The starting design is an antibody Fv modelled against a polyhydroxyalkanoic acid system protein from Spongiibacter. Its two chains close around a mostly hydrophobic helical stretch of the target. All structures and outcomes here come from computation, with nothing measured at the bench.

Target sequence: MVSTISISQSHAKSEDDVREMLESLAEKLKHEYDVTAQWLSDRELELKRSGIEGRLTMLSGEVKVDLRLGMLMSPFKSKIRDELSRAMAEKLA

Starting design: VH: QVQLVQSGAEVKKPGSSVKVSCKASGYTFKLYHIEWVRQAPGQGLEWMGIILPILGLTDYNQRFKGRVTITADESTSTAYMELSSLRSEDTAVYYCARPGIKDGKFSSLWGQGTLVTVSS VL: DIVMTQTPLSLSVTPGQPASISCRSSQSVLMDDGINALHWYLQKPGQSPQLLIYEGSNRASGVPDRFSGSGSGTDFTLKISRVEAEDVGVYYCMQRFSEVHTFGQGTKLEIK

Here is the predicted structure of the unmutated complex.
């Protein structure tokens, strides 16, 4: 399996607050985890590192995260899904 | 140069635990996986589990039923595998390995192996 | 778990002759980007395993071109076009598709 994880989280934050959170996250990931980050549009942030390709989409009142996991990340799929879901609920809810 | 150096051979009694170390050098330790593979005498390779230190993520072959614990110490660039409740059938050579992808190419670096003998 | 089945489990080859080893997985190991999560390793006598072929068909660095890998999905083949003395050892296929990675049972290559 290379598989996709898709998670959505509703929120009541402003679009500007969410964008600022995502930009801060991207900077941390770049420095600490060797992640490249690139905005594909006003609402889509692409994150890449070896073994993970991610897309964060800002929707109305919601953030969607889609991850594609490579063969070296396949052992961690369940843990990544669980941890990501928990973290999004804590930061956005 | 890039290498993985494992701790020395051990002789253990049934029911005890063993902790094998795997010291990495020549690369950025936390960015790469370390996996553990064992080989009983005259037998094939058996995957035990894997860690990615930078994310603190681990996964184990459920065949070991919670007896294996894999950890990493970033300050010493060392990975560890601990196997508890040892049985005679756990006698094997234990390898650490670093699988990795760089520039689209997969590579695999192996430690020299650590013989663990479980006998009464 | 994905079961990896190798055939034959042992083969004896005259130097200079070809060899072929089959690896069959109980489930497809073809990833959604078209890459097969299937690798081949050689363990020479007294040594740690070493990577030969990654992702089904790519030779690892330093591996002679007499080694080739083919196949996709569930059926894979490792071929040695002309066996040499240093090719003696045990060959393993390995899948990295599922959450638990698994090896085949190994194929011992000997020179006769």
């Amino acid at each position: 399996m290379v598989s996709t994880i898709s998670i959505s989280q509703s929120h009541a934050k402003s679009e500007d607050d969410v964008r600022e959170m995502l930009e801060s996250l991207a900077e941390k990931l770049k420095h600490e985890y060797d992640v490249t980050a690139q905005w594909l549009s006003d609402r889509e942030l692409e994150l890449k590192r070896s073994g993970i390709e991610g897309r964060l989409t800002m929707l109305s009142g919601e953030v969607k995260v889609d991850l594609r996991l490579g063969m070296l990340m396949s052992p961690f799929k369940s843990k990544i899904r669980d941890e990501l879901s928990r973290a999004m609920a804590e930061k956005l809810a | 140069q890039v290498q993985l150096v494992q701790s020395g051979a051990e002789v253990k009694k049934p029911g005890s635990s063993v902790k094998v170390s795997c010291k990495a050098s020549g690369y950025t330790f936390k960015l790469y996986h370390i996996e553990w593979v064992r080989q009983a005498p005259g037998q094939g390779l058996e995957w035990m589990g894997i860690i990615l230190p930078i994310l603190g993520l681990t996964d184990y072959n459920q065949r070991f039923k919670g007896r294996v614990t894999i950890t990493a110490d970033e300050s010493t660039s060392t990975a560890y595998m601990e196997l508890s409740s040892l049985r005679s059938e756990d006698t094997a050579v234990y390898y650490c390995a670093r699988p990795g992808i760089k520039d689209g190419k997969f590579s695999s670096l192996w430690g020299q192996g650590t013989l663990v003998t479980v006998s009464s | 778990d994905i079961v990896m089945t190798q055939t034959p489990l042992s083969l004896s080859v005259t130097p200079g002759q070809p060899a072929s080893i089959s690896c069959r997985s109980s489930q497809s190991v073809l990833m959604d980007d078209g890459i097969n999560a299937l690798h081949w390793y050689l363990q020479k006598p007294g040594q740690s395993p070493q990577l030969l072929i990654y992702e089904g068909s790519n030779r690892a660095s330093g591996v002679p071109d007499r080694f080739s890998g083919s196949g996709s999905g569930t059926d894979f083949t490792l071929k040695i076009s002309r066996v040499e003395a240093e090719d003696v050892g045990v060959y393993y296929c390995m899948q990295r598709f599922s959450e638990v990675h698994t090896f085949g049972q190994g194929t011992k290559l000997e020179i006769k």

Residues are numbered sequentially along each chain, not by an antibody scheme. VL surrounds target M71 and hydrogen bonds to target S74 and S78. VH covers target L72, M73 and F76, and both chains meet target P75. At the edges, CDR-H2 reaches target Y33 and K79, while CDR-L1 lies by the target's N-terminus and forms a salt bridge with its R68.

## Design 1

VH D59W + VL R96I is predicted to destabilize the complex severely, so the starting design remains the baseline.

VH D59 normally rests against target P75 and F76, and VL R96 against target M71 and L72. The variant cannot be placed reliably on the target, so its contacts are unknown. A bulky tryptophan or a branched isoleucine may fit poorly so near the center, but their effects cannot be separated.

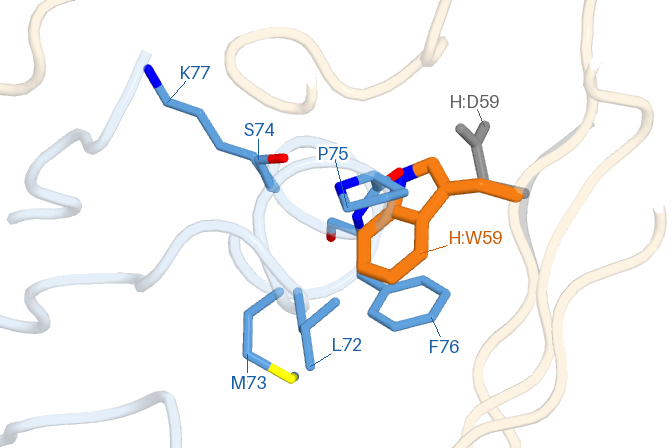
VH D59W laid onto the earlier pose, with the old side chain gray, the new one orange and target residues L72 to K77 blue. Only one of the repeated predictions is pictured each time, with dashes for its possible hydrogen bonds; some don't hold up in repeat predictions, and the text doesn't count them.

## Design 2

With VL H101W, computed binding goes up, and this becomes the baseline.

The CDR-L3 histidine hydrogen bonds to target S74 and the backbone of target M71, and leans on target P75. Tryptophan gives up the M71 bond, keeps the rest and reaches target L72, which VL R96 no longer contacts. Its larger ring probably covers more hydrophobic surface while still offering an NH donor.

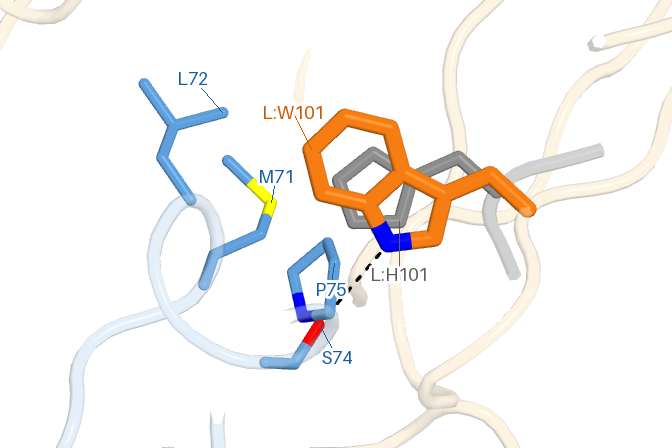
VL H101W beside target M71, L72, S74 and P75.

## Design 3

The modelled interaction gets weaker with VH L57E + VH I101W + VL S98Q, and the mutations are dropped.

VH E57 gains a salt bridge to target K79 but loses leucine's contact with target I80, and the VH T58 backbone lets go of K79. VH W101 leaves target L72 and only grazes target S50. VL Q98 loses the backbone hydrogen bond to target S74. The new charge pairing apparently cannot make up for these losses.

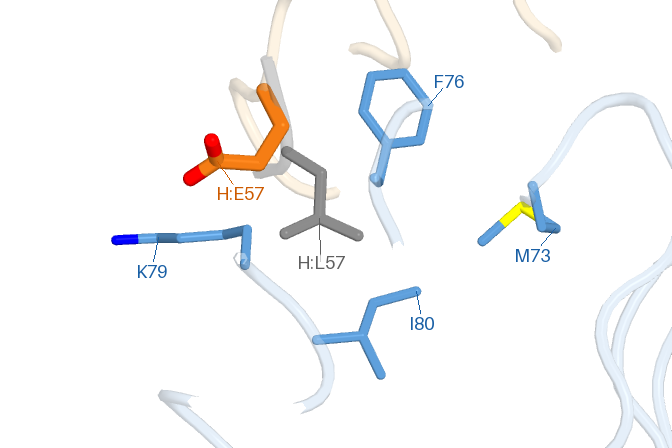
VH L57E with target M73, F76, K79 and I80.

## Design 4

VH H33V + VH L55M + VL R96Y is predicted to weaken binding, so the baseline stands.

VH V33 still meets target L72 and F76 but cannot make histidine's hydrogen bond to the L72 backbone. VH M55 adds target I52, and VL Y96 adds a backbone hydrogen bond to target S74. Meanwhile, VL A37 and H39 lose target M71, and VL D32 loses its salt bridge. A looser pocket around M71 could be part of the cost.

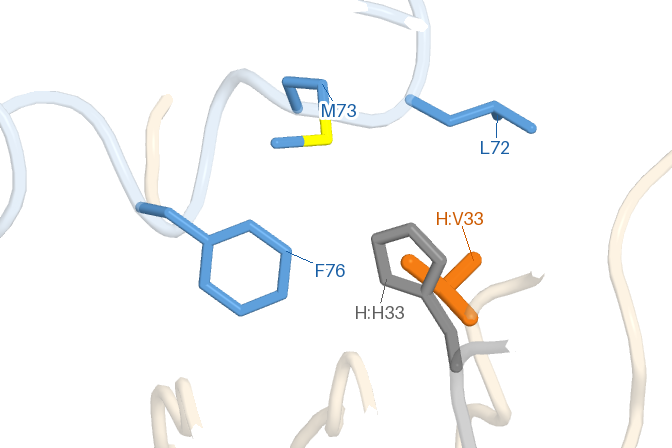
VH H33V facing target L72, M73 and F76.

## Design 5

VH I50F alone sends computed binding sharply down and is not kept.

Either side chain at this CDR-H2 position contacts target P75 and F76, but with phenylalanine the pose shifts. Across the interface, CDR-L1 loses contacts with target M1, V2 and R68. The likely explanation is that the ring needs more room than isoleucine and levers the Fv out of place.

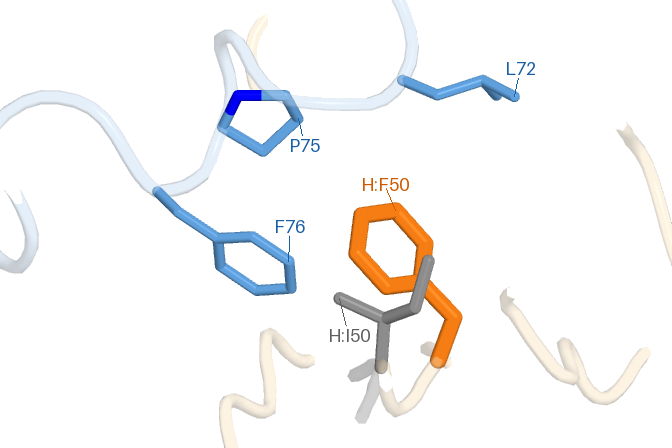
VH I50F next to target L72, P75 and F76.

## Design 6

VH T58L + VL F97L leaves computed binding about level, and the baseline stays.

VH T58 hydrogen bonds to target K79, whereas leucine merely brushes target F76. In CDR-L3, VL L97 contacts target M1 where phenylalanine met target V2. The K79 bonds seem dispensable here, perhaps because water readily replaces polar contacts at an exposed edge.

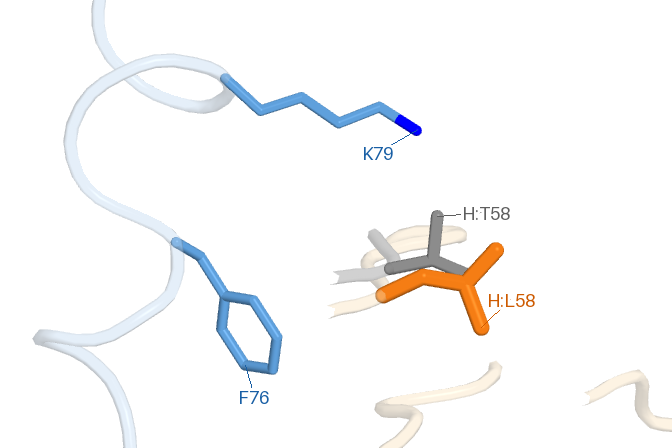
VH T58L near target F76 and K79.

## Design 7

With VH H33Y + VH T58A + VH P99L, the modelled interaction is about as strong as before, and none is carried forward.

VH Y33 trades the hydrogen bond to the target L72 backbone for contact with target M73, while VH L52 withdraws from target M73 and F76. VH A58 keeps its backbone bond to target K79, and VH L99 meets L72 as proline does. Gains and losses may simply cancel.

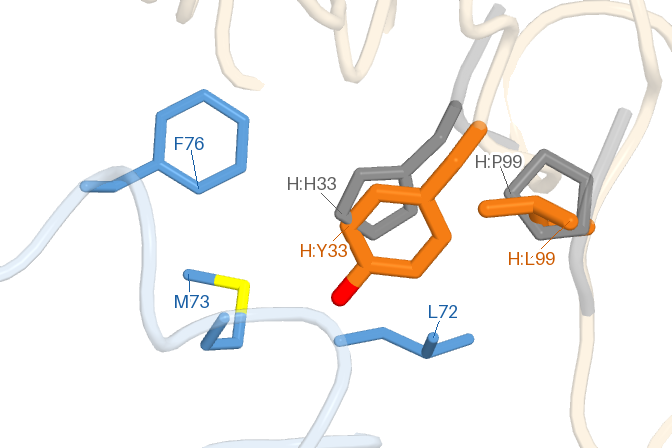
VH H33Y + VH P99L around target L72, M73 and F76.

## Design 8

VH I50L + VL D32M + VL W101F is predicted to weaken binding greatly and is discarded.

VH L50 retains target P75 and F76. VL M32 loses aspartate's salt bridge to target R68 and hydrogen bond to target M1. VL F101 keeps P75 but loses target L72 and, lacking a donor, the bond to target S74. The VL losses are plausible culprits, though a change of shape at VH 50 may also matter.

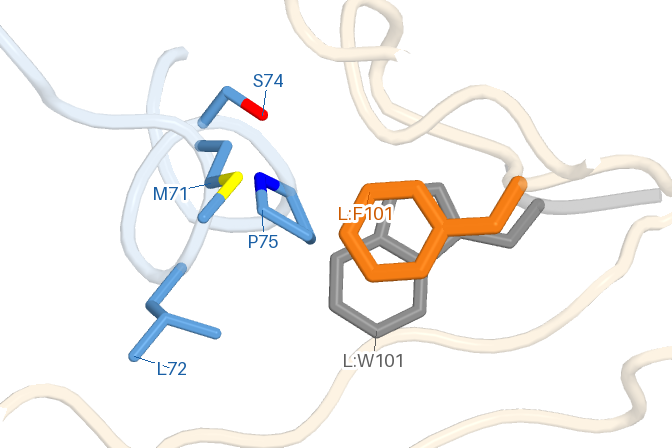
VL W101F with target M71, L72, S74 and P75.

## Design 9

Computed binding hardly moves with VH L55F, so the baseline keeps its leucine.

The phenylalanine in CDR-H2 holds on to target Y33 and also reaches target R49. This edge seems to have room for a ring, but the extra contact brings no evident benefit.

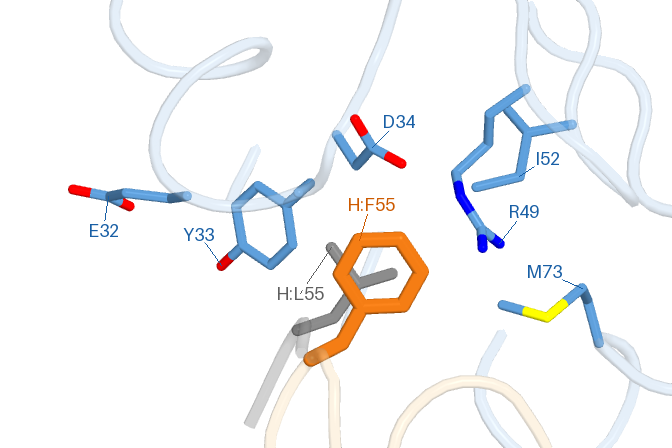
VH L55F among target E32, Y33, D34 and R49.

## Design 10

VH L31D + VH H33F + VH G100S is predicted to stabilize the complex, and all three join the baseline.

VH 31 makes no lasting contact before or after, and VH 100 still only skims target L72. In CDR-H1, VH F33 drops the hydrogen bond and spreads over target L72, M73 and F76 as VH L52 recedes. A nonpolar ring should suit that patch. Yet tyrosine makes the same contacts in design 7 without a gain, so the accompanying mutations may matter in either design.

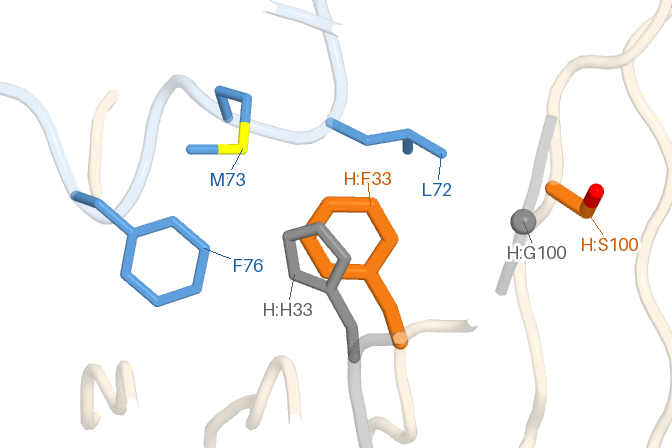
VH H33F + VH G100S beside target L72, M73 and F76.

## Design 11

VH L52H makes no appreciable difference to predicted binding and is left out.

Leucine now sits just at the fringe of target R49, M73 and F76, and histidine restores closer contact with M73 and F76. With VH F33 already covering them, there may be little left to gain.

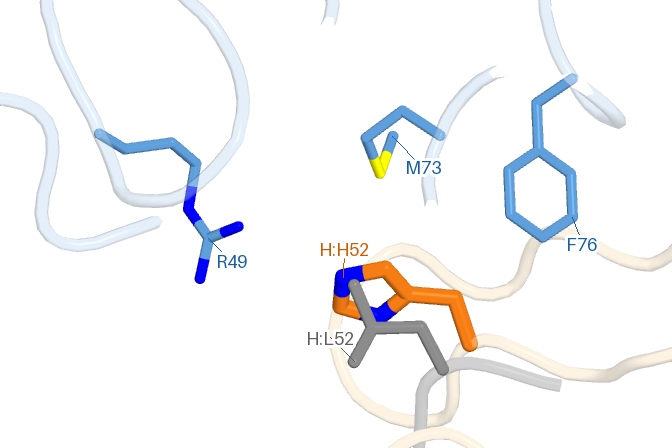
VH L52H near target R49, M73 and F76.

## Design 12

The modelled interaction holds steady with VL D32W, and the baseline is unchanged.

Aspartate forms a salt bridge with target R68 and a backbone hydrogen bond with target M1. Tryptophan instead lies against target M1, T4 and R68 and bonds to the backbone of target L69, while its CDR-L1 neighbors lose N-terminal contacts. This looks like an even exchange, suggesting that the salt bridge is replaceable.

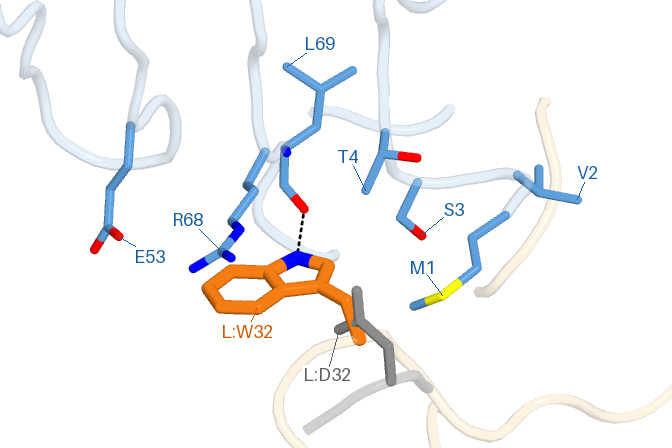
VL D32W with target M1, T4, R68 and L69.

## Design 13

VH L55V + VL M31F is predicted to strengthen binding, giving a new baseline.

Where leucine meets only target Y33, the smaller VH V55 meets target E32, Y33 and D34. Nearby, VH I54 gains D34 and VH L57 gains Y33, as though CDR-H2 settles closer. VL F31 keeps target V2 and M71 but releases target M1. Either mutation could drive the gain, which comes despite losing the VL D32 salt bridge and the VH T58 backbone bond to target K79.

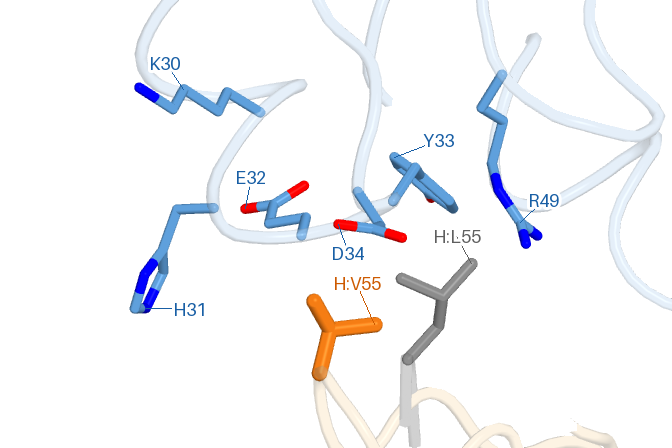
VH L55V alongside target E32, Y33 and D34.

## Design 14

Computed binding goes down with VH F106P + VL I35V + VL R96H, so these are set aside.

VH P106 loses phenylalanine's faint contact with target L72, and VL 35 stays marginal to target M71. VL H96 keeps arginine's contacts and adds L72, as does VH S100. However, VH I101 loses L72 and VL H39 loses M71. Proline may reshape CDR-H3, but these mixed changes do not pinpoint a cause.

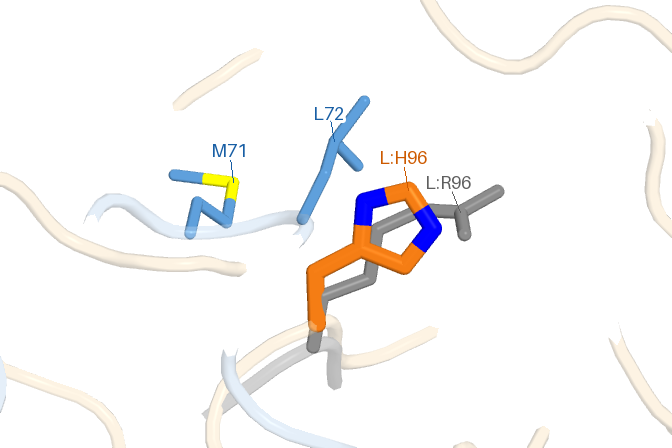
VL R96H next to target M71 and L72.

## Design 15

With VL D33N, predicted binding is essentially unchanged, and aspartate stays.

Asparagine preserves the hydrogen bond to the backbone of target M1 and shifts its other contact from M1 to target V2. A negative charge appears unnecessary at this CDR-L1 position.

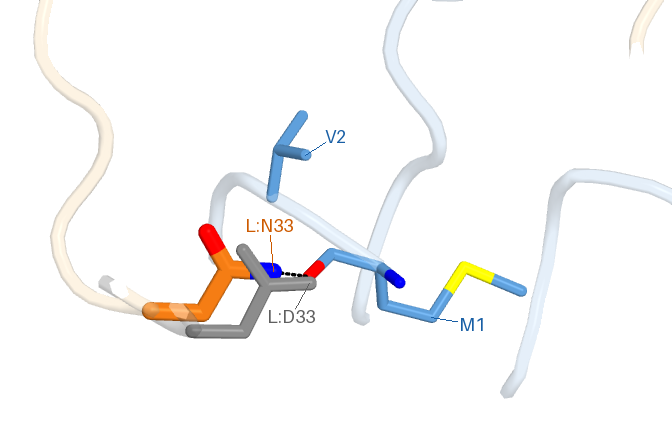
VL D33N beside target M1 and V2.

## What this target wants

The best design is design 13, which carries VH L31D + H33F + L55V + G100S and VL M31F + H101W. Its computed binding is far stronger than that of the starting design, and its interface is modelled with confidence.

Final design: VH: QVQLVQSGAEVKKPGSSVKVSCKASGYTFKDYFIEWVRQAPGQGLEWMGIILPIVGLTDYNQRFKGRVTITADESTSTAYMELSSLRSEDTAVYYCARPSIKDGKFSSLWGQGTLVTVSS VL: DIVMTQTPLSLSVTPGQPASISCRSSQSVLFDDGINALHWYLQKPGQSPQLLIYEGSNRASGVPDRFSGSGSGTDFTLKISRVEAEDVGVYYCMQRFSEVWTFGQGTKLEIK

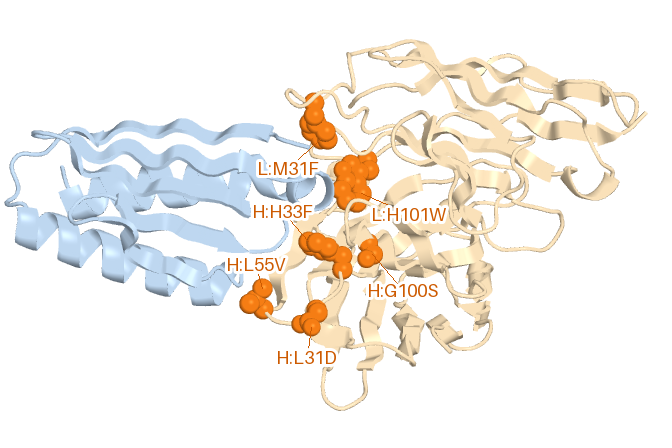
The final complex, with the target pale blue, the binder pale orange and side chains that differ from the start as orange spheres.

The predictions favor close hydrophobic cover of target M71, L72, M73, P75 and F76. The clearest case is tryptophan at VL 101, which reaches L72 while hydrogen bonding to target S74. Phenylalanine at VH 33, a compact valine at VH 55 and phenylalanine at VL 31 also belong to favored designs, though none is tested alone. Around them, VH W47, I50 and D59 hold target P75, VH P99 and I101 meet target L72, and VL A37, H39, E55 and R96 enclose target M71.

The edges are more forgiving. VH 52, 55 and 58 and VL 32, 33 and 97 accept substitutions, and extra contacts there do not necessarily raise computed binding.

The main thing to avoid is disturbing the center. The predictions favor isoleucine over an aromatic ring at VH 50. Every design that replaces VL R96, VL W101, VH D59, VH I101 or VH F106 also has weaker modelled binding, although always alongside other mutations.